Side-chain substitutions in a minibinder against an Akkermansia DUF5103 domain-containing protein

The starting design was a 68-residue helical minibinder that lay with its second and third helices against a DUF5103 domain-containing protein from Akkermansia. All structures and effects described here are a structural model's predictions and have not been verified by experiment.

Target sequence: MKKIFRYLVLLASLSLHAVAWGDMADNGVECSVVMEKTEFDARAAFPDFKLVFTNKGEKTVRLFDDFYPLKDNGPNIFIKIFQKQTRGQKKEAAWYNPRYQIERGRFLNFIALKPGEKHEVLIKDAYLLMLYLKPFRRLINGENYELEVSFHDGYGDPGVRRKYVGRKDFSVVDQSPWR

Starting binder sequence: MSEELRKQIEEFLEKAKKSLEKIKEEYEGEEAEEKLIDLKPKIAEEFVSRFGKEALPFLDDVIEEVES

The two are predicted to dock like this:
Amino acid sequence: MKKIFRYLVLLASLSLHAVAWGDMADNGVECSVVMEKTEFDARAAFPDFKLVFTNKGEKTVRLFDDFYPLKDNGPNIFIKIFQKQTRGQKKEAAWYNPRYQIERGRFLNFIALKPGEKHEVLIKDAYLLMLYLKPFRRLINGENYELEVSFHDGYGDPGVRRKYVGRKDFSVVDQSPWR
Amino acid sequence: MSEELRKQIEEFLEKAKKSLEKIKEEYEGEEAEEKLIDLKPKIAEEFVSRFGKEALPFLDDVIEEVES
């Protein structure tokens, strides 16, 4: 009896998490963006961030293991920066699309993401990535932004294109234009 | 910041500015924009390697001036 009750409580907890759903990938994998610093000066280097993939589904998911944007920005990472407006509206301020495609015949690697597992990808040297944005513009002190990062996986599930999207709000804090 | 370091930064920035301006002189429209987008990160990586991320505001000012 006590063990059965514990299982019912655990199942109820899982059901509550399922009710808090949003539009995640249809395979149950959630993509999120983690930034250690979400308030910074417009003139500071854009902070590095992580992509975190969490398998909230019940089946192992295969992810294409090529989302590290080396200096040439990995072929599957898309970025948008939105300037947040009043009343919850947002305006696209800048975007980045991959500038190269995977060469034919290149060896493809994959990650098996088991139920409940997380996979973290550190996006190093993000300040370089920001220089690829179109249009180039400096962030404005005193404004609030949303970073949207999309990982497009056309290989992990054969014949299926999947789009994993993570978002994170950040603020640009006025320290000084020069000092 | 030492005067020697400041001079090294200024010399780098002058060369970087000339390289970016040369693209705007030799190319127009979308082609110039694409070449600037390709060059800027290479300049920034070398700049940060030599002078550190804290110096980036100086480079960013040059890039903004050229692209204004």

The binder's Ile37, Pro41, Glu45, Val48 and Leu56 rested along a short target helix bearing Tyr127, Leu128 and Tyr132, while its Ile63 met target Phe136 in the adjoining loop. Acidic binder residues paired with basic target residues: Glu34 and Asp38 with Arg99, Glu45 with Lys71, Asp61 with Arg43 and Arg138, and Glu64 with Arg138. Each mutant was made from, and compared with, the best design up to that point, termed the parent sequence. All substitutions were in the binder.

With leucine 5 changed to isoleucine and lysine 40 to arginine, predicted binding was much higher. Lys40 had only grazed target Leu131 and Phe136, whereas Arg40 lay against both and hydrogen-bonded to the target backbone at Leu131 and Leu133. Binder Glu30 also gained a salt bridge to target Lys134, and binder Ala44 met target Leu131. Position 5 had no lasting target contact in either form, so arginine, whose guanidinium group can reach several backbone carbonyls, was the likelier cause. Both substitutions entered the parent sequence.

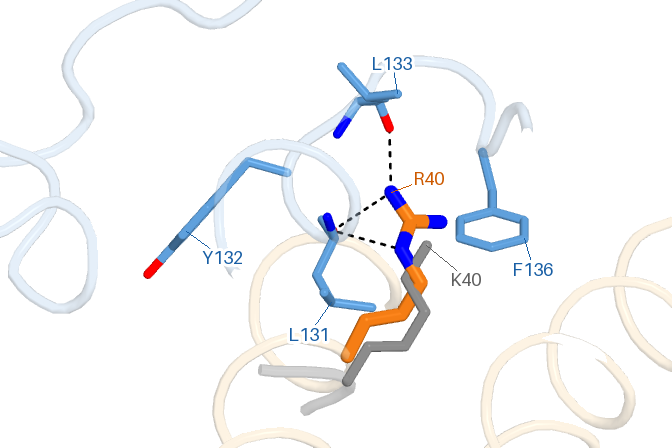
Lysine 40 to arginine beside target Leu131, Leu133 and Phe136, with the old side chain gray, the new one orange and target residues blue. Dashes in these pictures mark polar contacts in a single prediction; the description keeps to bonds found in a majority of the models.

Computationally, the mutant carrying glutamate 33 to arginine and aspartate 61 to glutamate bound far less well than the parent sequence. It could not be placed reliably on the target and was discarded. Arginine presumably put like charge beside target Lys134, which Glu33 had touched, while the longer glutamate may have fitted poorly between target Arg43 and Arg138.

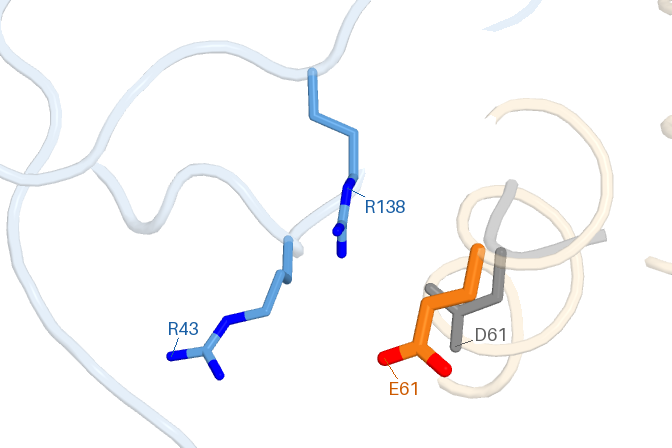
Aspartate 61 to glutamate, with target Arg43 and Arg138.

Changing lysine 53 to asparagine and glutamate 67 to alanine was predicted to be strongly unfavorable, and the pair was not kept. No dependable binding arrangement emerged. Lys53 had rested against target Ala45 and Tyr127, a surface that short, polar asparagine may cover poorly. Glu67 had merely brushed target Phe136.

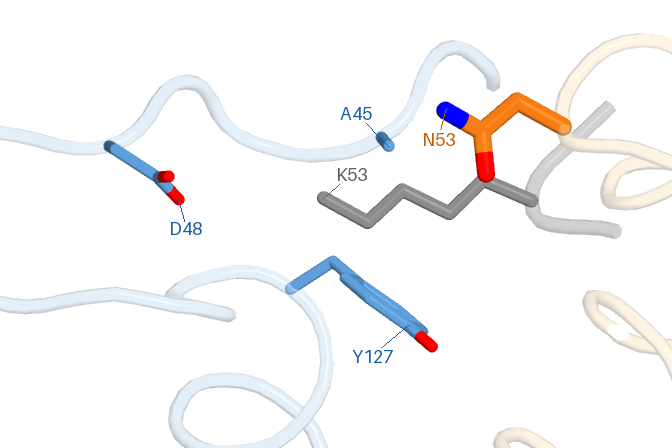
Lysine 53 to asparagine, with target Ala45, Asp48 and Tyr127.

According to the model, proline 41 to isoleucine with proline 57 to tyrosine probably lowered affinity. Ile41 kept the proline's contacts with target Leu131 and Tyr132, and Tyr57 extended from target Arg43 to Ala42 and Arg138. However, the binder's Glu30, Ile37 and Ala44 lost target Lys134, Arg99 and Leu131, respectively. The larger side chains may have shifted the second helix, and the parent sequence was retained.

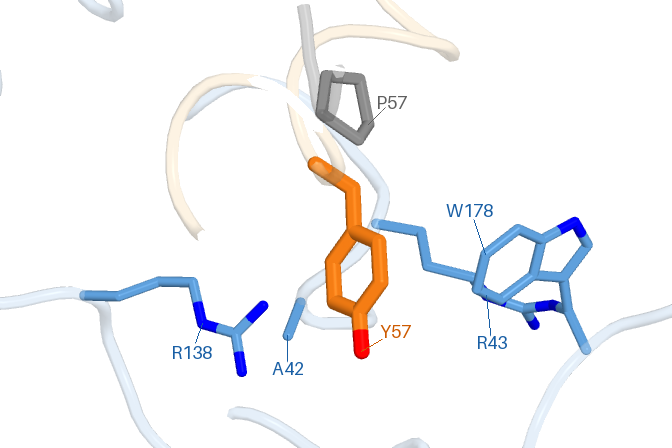
Proline 57 to tyrosine, with target Ala42, Arg43, Arg138 and Trp178.

For arginine 40 to valine with aspartate 61 to tyrosine, the computed effect was a severe loss of binding. The mutant had no well-defined position on the target and was dropped. Valine could not supply the side-chain hydrogen bonds to the backbone of target Leu131 and Leu133, and tyrosine lacked the charge that had paired with target Arg43 and Arg138.

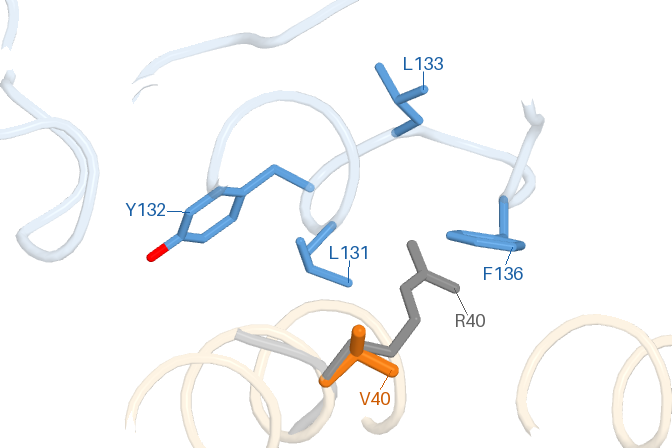
Arginine 40 to valine, overlaid on the parent's pose, with target Leu131, Leu133 and Phe136.

With isoleucine 37 changed to leucine and proline 41 to valine, modelled binding was lower. Leu37 held target Tyr132 and Lys134 but left Arg99, while Val41 kept target Leu131 and Tyr132. Binder Glu30 and Glu45 lost their salt bridges to target Lys134 and Lys71, and binder Glu64 shifted its packing from target Arg138 to Phe136. Modest changes in shape thus appeared to disturb distant contacts, and neither was kept.

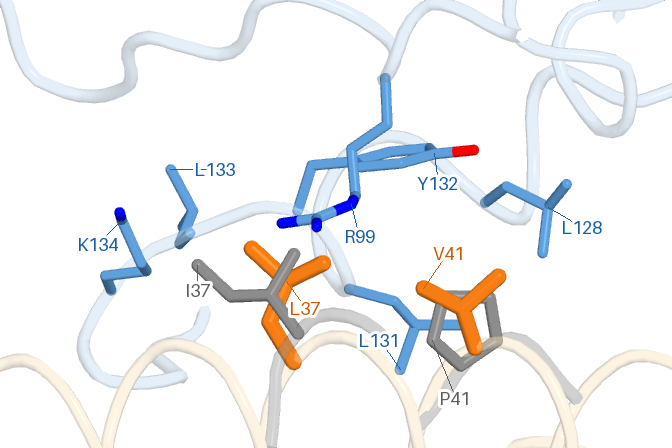
Isoleucine 37 to leucine and proline 41 to valine, with target Arg99, Leu131, Tyr132 and Lys134.

The mutant carrying arginine 40 to tryptophan and alanine 44 to leucine compared very poorly with the parent sequence in predicted binding. Its placement was uncertain, and it was set aside. Both original residues had adjoined target Leu131, where bulkier side chains may have crowded the surface, and tryptophan was unlikely to reproduce arginine's backbone hydrogen bonds.

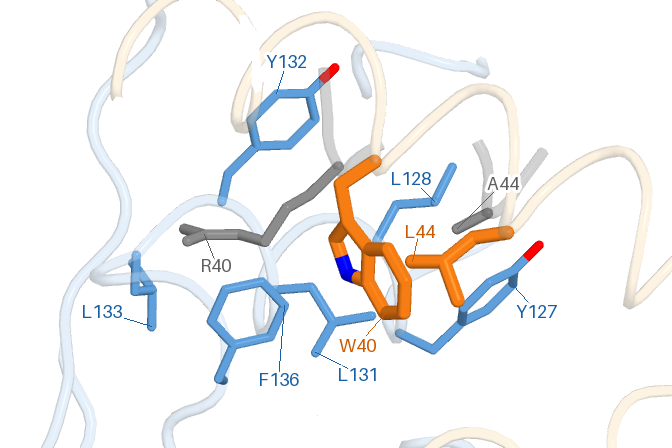
Arginine 40 to tryptophan and alanine 44 to leucine, with target Tyr127, Leu131, Leu133 and Phe136.

Glutamate 30 to lysine with glutamate 64 to aspartate was computed to be highly unfavorable and was rejected. Lys30 lost the salt bridge to target Lys134, and Asp64, apparently too short for target Arg138, only skimmed Phe136. Binder Asp61 also lost its bridge to target Arg138, and binder Arg40 its hydrogen bond to target Leu133. A new backbone hydrogen bond between binder Pro57 and target Arg43 did not compensate.

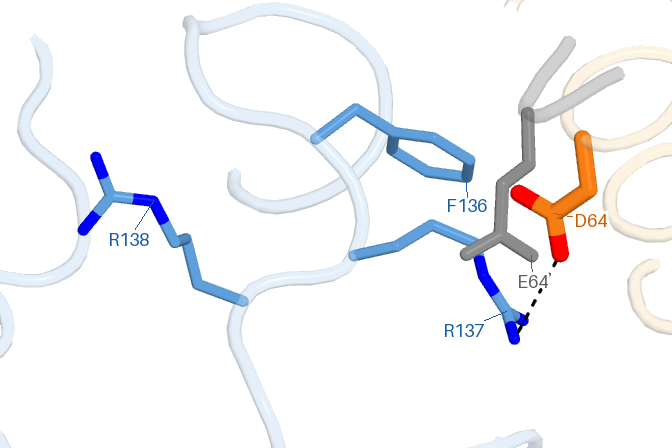
Glutamate 64 to aspartate, with target Phe136, Arg137 and Arg138.

In the model, arginine 40 to isoleucine with aspartate 61 to glutamine probably reduced affinity sharply. No credible complex was obtained, and the parent sequence stood. Isoleucine offered no side-chain donor to the target backbone, and neutral glutamine could not form salt bridges with target Arg43 and Arg138. Either loss could have been responsible.

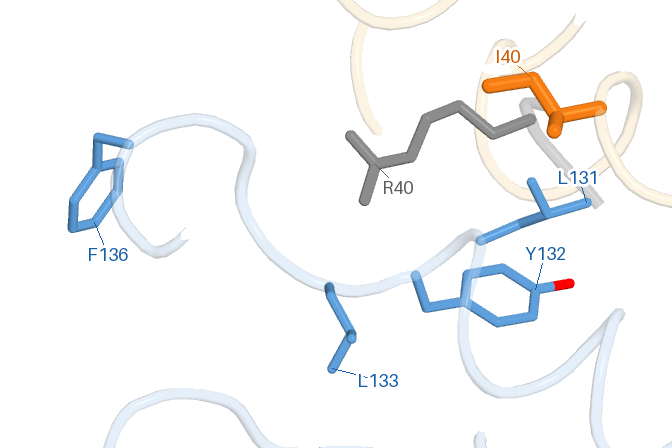
Arginine 40 to isoleucine, with target Leu131, Leu133 and Phe136.

The predicted effect of glutamate 30 to aspartate with leucine 56 to histidine was a large drop in binding, and neither was adopted. Asp30 kept its charge but lost target Lys134, suggesting that reach mattered. The more polar His56 retained target Tyr127 but gave up target Ala45, and binder Ala44 parted from target Leu131.

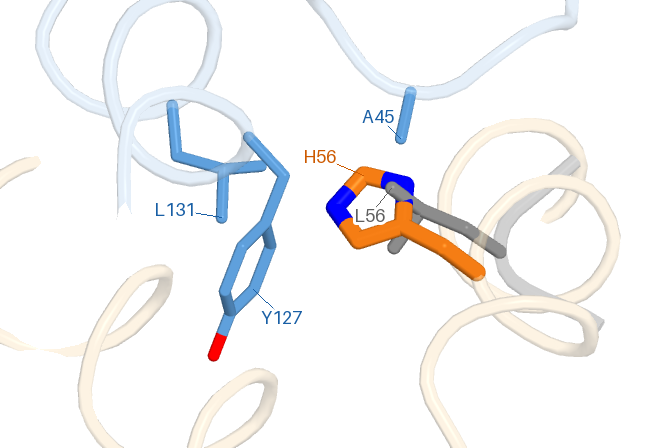
Leucine 56 to histidine, with target Ala45, Tyr127 and Leu131.

With glutamate 34 changed to leucine and lysine 53 to tyrosine, expected binding was much lower. The mutant lacked a reliable binding mode and was discarded. Leucine removed the charge that had engaged target Arg99 and Lys134. Whether the rigid tyrosine ring also fitted badly beside target Ala45 and Tyr127 could not be resolved.

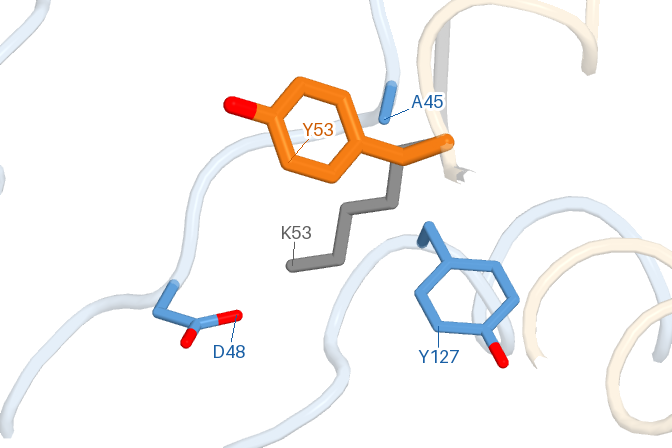
Lysine 53 to tyrosine, overlaid on the parent's pose, with target Ala45, Asp48 and Tyr127.

Computationally, the mutant carrying glutamate 33 to lysine and valine 48 to threonine bound far more weakly than the parent sequence. It found no convincing position and was not kept. Like arginine before it, Lys33 may have been repelled by target Lys134. Threonine resembled valine in shape but introduced a hydroxyl where a nonpolar side chain had met target Tyr127.

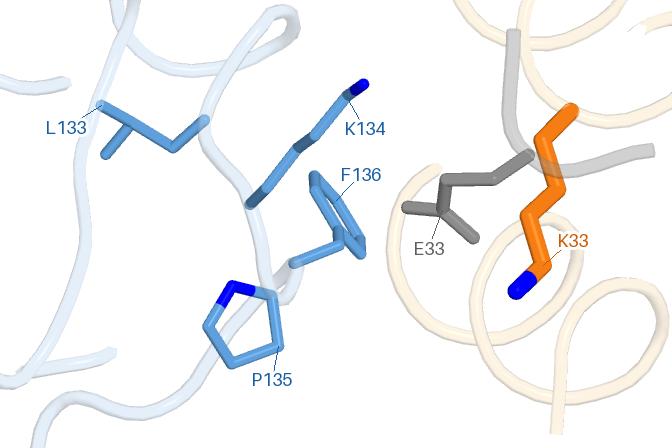
Glutamate 33 to lysine, with target Leu133, Lys134, Pro135 and Phe136.

Proline 41 to leucine with proline 57 to asparagine was strongly unfavorable for predicted binding. The complex was poorly defined, and the mutant was dropped. The prolines had touched target Leu131 and Tyr132, and target Arg43, respectively. Every replacement of Pro41 had now accompanied a decline, hinting that its compact ring suited this surface, although none was tested alone.

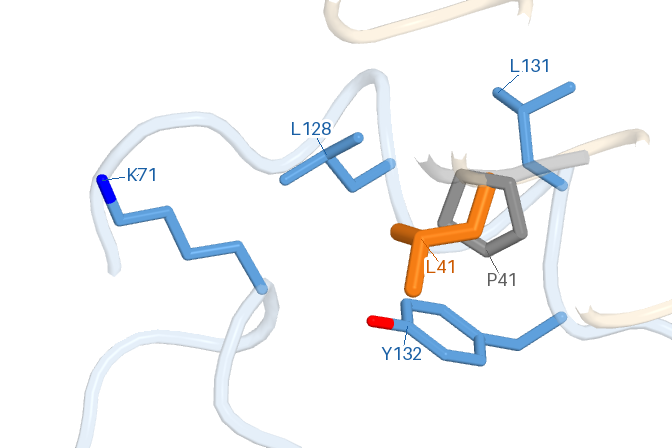
Proline 41 to leucine, overlaid on the parent's pose, with target Leu128, Leu131 and Tyr132.

According to the model, isoleucine 37 to valine with aspartate 60 to leucine probably raised affinity. Val37 kept target Tyr132 and Lys134 while releasing Arg99. Leu60 met target Phe136 as aspartate had, but plausibly gave the aromatic ring a better, nonpolar partner. Binder Lys53 traded target Ala45 for a salt bridge to target Asp48. The individual contributions were not separated, and both substitutions joined the parent sequence.

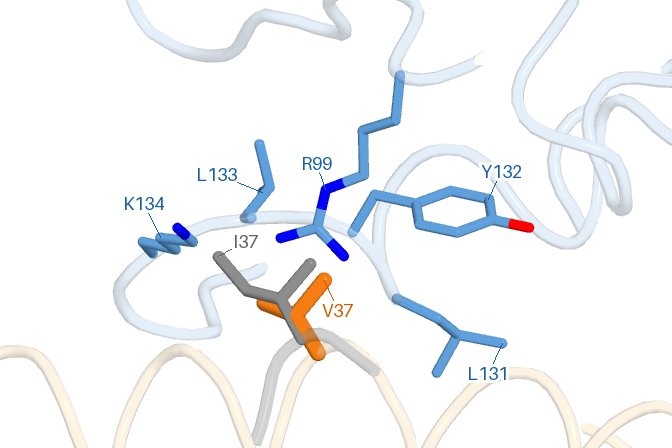
Isoleucine 37 to valine, with target Arg99, Tyr132 and Lys134.

For glutamate 34 to threonine with valine 48 to lysine, the computed effect was markedly unfavorable, and the parent sequence was unchanged. Thr34 lost the salt bridges to target Arg99 and Lys134, keeping only a glancing contact with the latter. Lys48 still met target Tyr127 but may have unsettled its nonpolar surroundings: binder Ala44, Lys53 and Leu56 lost target Leu131, Tyr127 and Ala45, respectively.

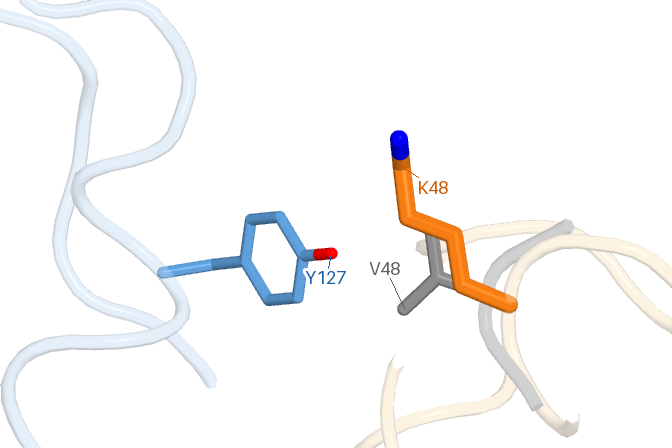
Valine 48 to lysine, with target Tyr127.

With glutamate 45 changed to tryptophan and lysine 53 to leucine, predicted binding was higher. Trp45 gave up the salt bridge to target Lys71 but lay across Lys71, Asp125 and Leu128. Leu53 forfeited the bridge to target Asp48 and a backbone hydrogen bond to target Lys124, instead covering target Ala45 as well as Tyr127. Binder Leu60 also reached target Arg138, while binder Pro57 left target Trp178. Added nonpolar contact apparently outweighed the lost polar interactions, and both substitutions were carried forward.

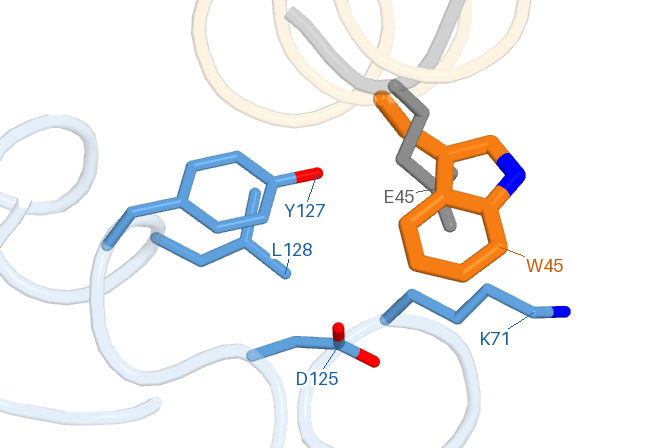
Glutamate 45 to tryptophan, with target Lys71, Asp125 and Leu128.

The mutant carrying leucine 60 to serine and glutamate 67 to leucine was predicted to bind much less well than the parent sequence. It could not be positioned with confidence and was rejected. Leu60 had by then spanned target Leu131, Phe136 and Arg138, a space that serine probably left underfilled. Glu67 had only fleetingly met target Phe136.

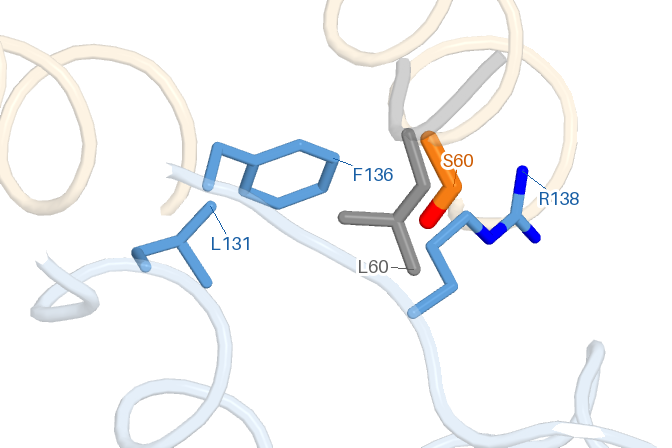
Leucine 60 to serine, overlaid on the parent's pose, with target Leu131, Phe136 and Arg138.

Alanine 44 to lysine with leucine 60 to tryptophan was computed to be very unfavorable. No trustworthy arrangement was found, and neither was retained. Both original residues had touched target Leu131, where a long, charged lysine and a broad indole ring may have lacked room.

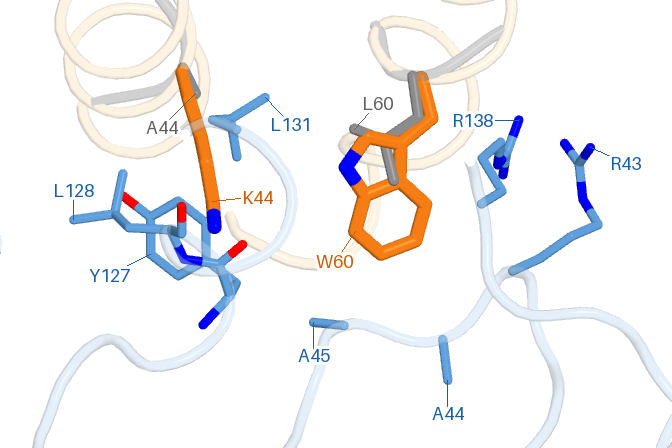
Alanine 44 to lysine and leucine 60 to tryptophan, overlaid on the parent's pose, with target Tyr127, Leu131 and Arg138.

The best design overall combined Ile5, Val37, Arg40, Trp45, Leu53 and Leu60. It had a confidently modelled interface and was predicted to bind far better than the starting design.

Final binder sequence: MSEEIRKQIEEFLEKAKKSLEKIKEEYEGEEAEEKLVDLRPKIAWEFVSRFGLEALPFLLDVIEEVES

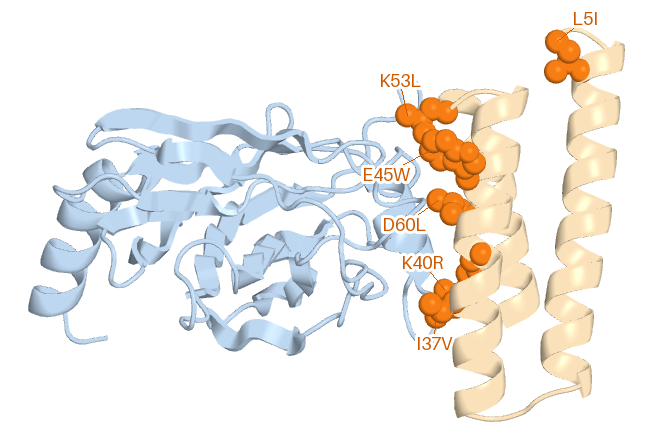
The final complex, with the target pale blue, the binder pale orange and side chains differing from the start as orange spheres.

Because substitutions came in pairs, preferences at single positions remained inferences. The predictions favored a largely nonpolar binder face over the target's Tyr127 to Phe136 segment, with arginine at binder position 40 bonding to the backbone of target Leu131 and Leu133. That face comprised compact Val37, Pro41 and Ala44 along target Leu131 and Tyr132, Val48, Leu53 and Leu56 around target Tyr127, a broad Trp45 over target Lys71 and Leu128, and medium-sized Leu60 and Ile63 against target Phe136. At its edges, the predictions favored acids of the original length: Glu30, Glu33 and Glu34 near target Lys134, Asp61 between target Arg43 and Arg138, and Glu64 at target Arg138. They argued against replacing Arg40 with a hydrophobic residue, removing or resizing those acids, adding bulk at binder positions 41 and 44, putting polar residues at 48 and 56, or using a very small or very large side chain at 60.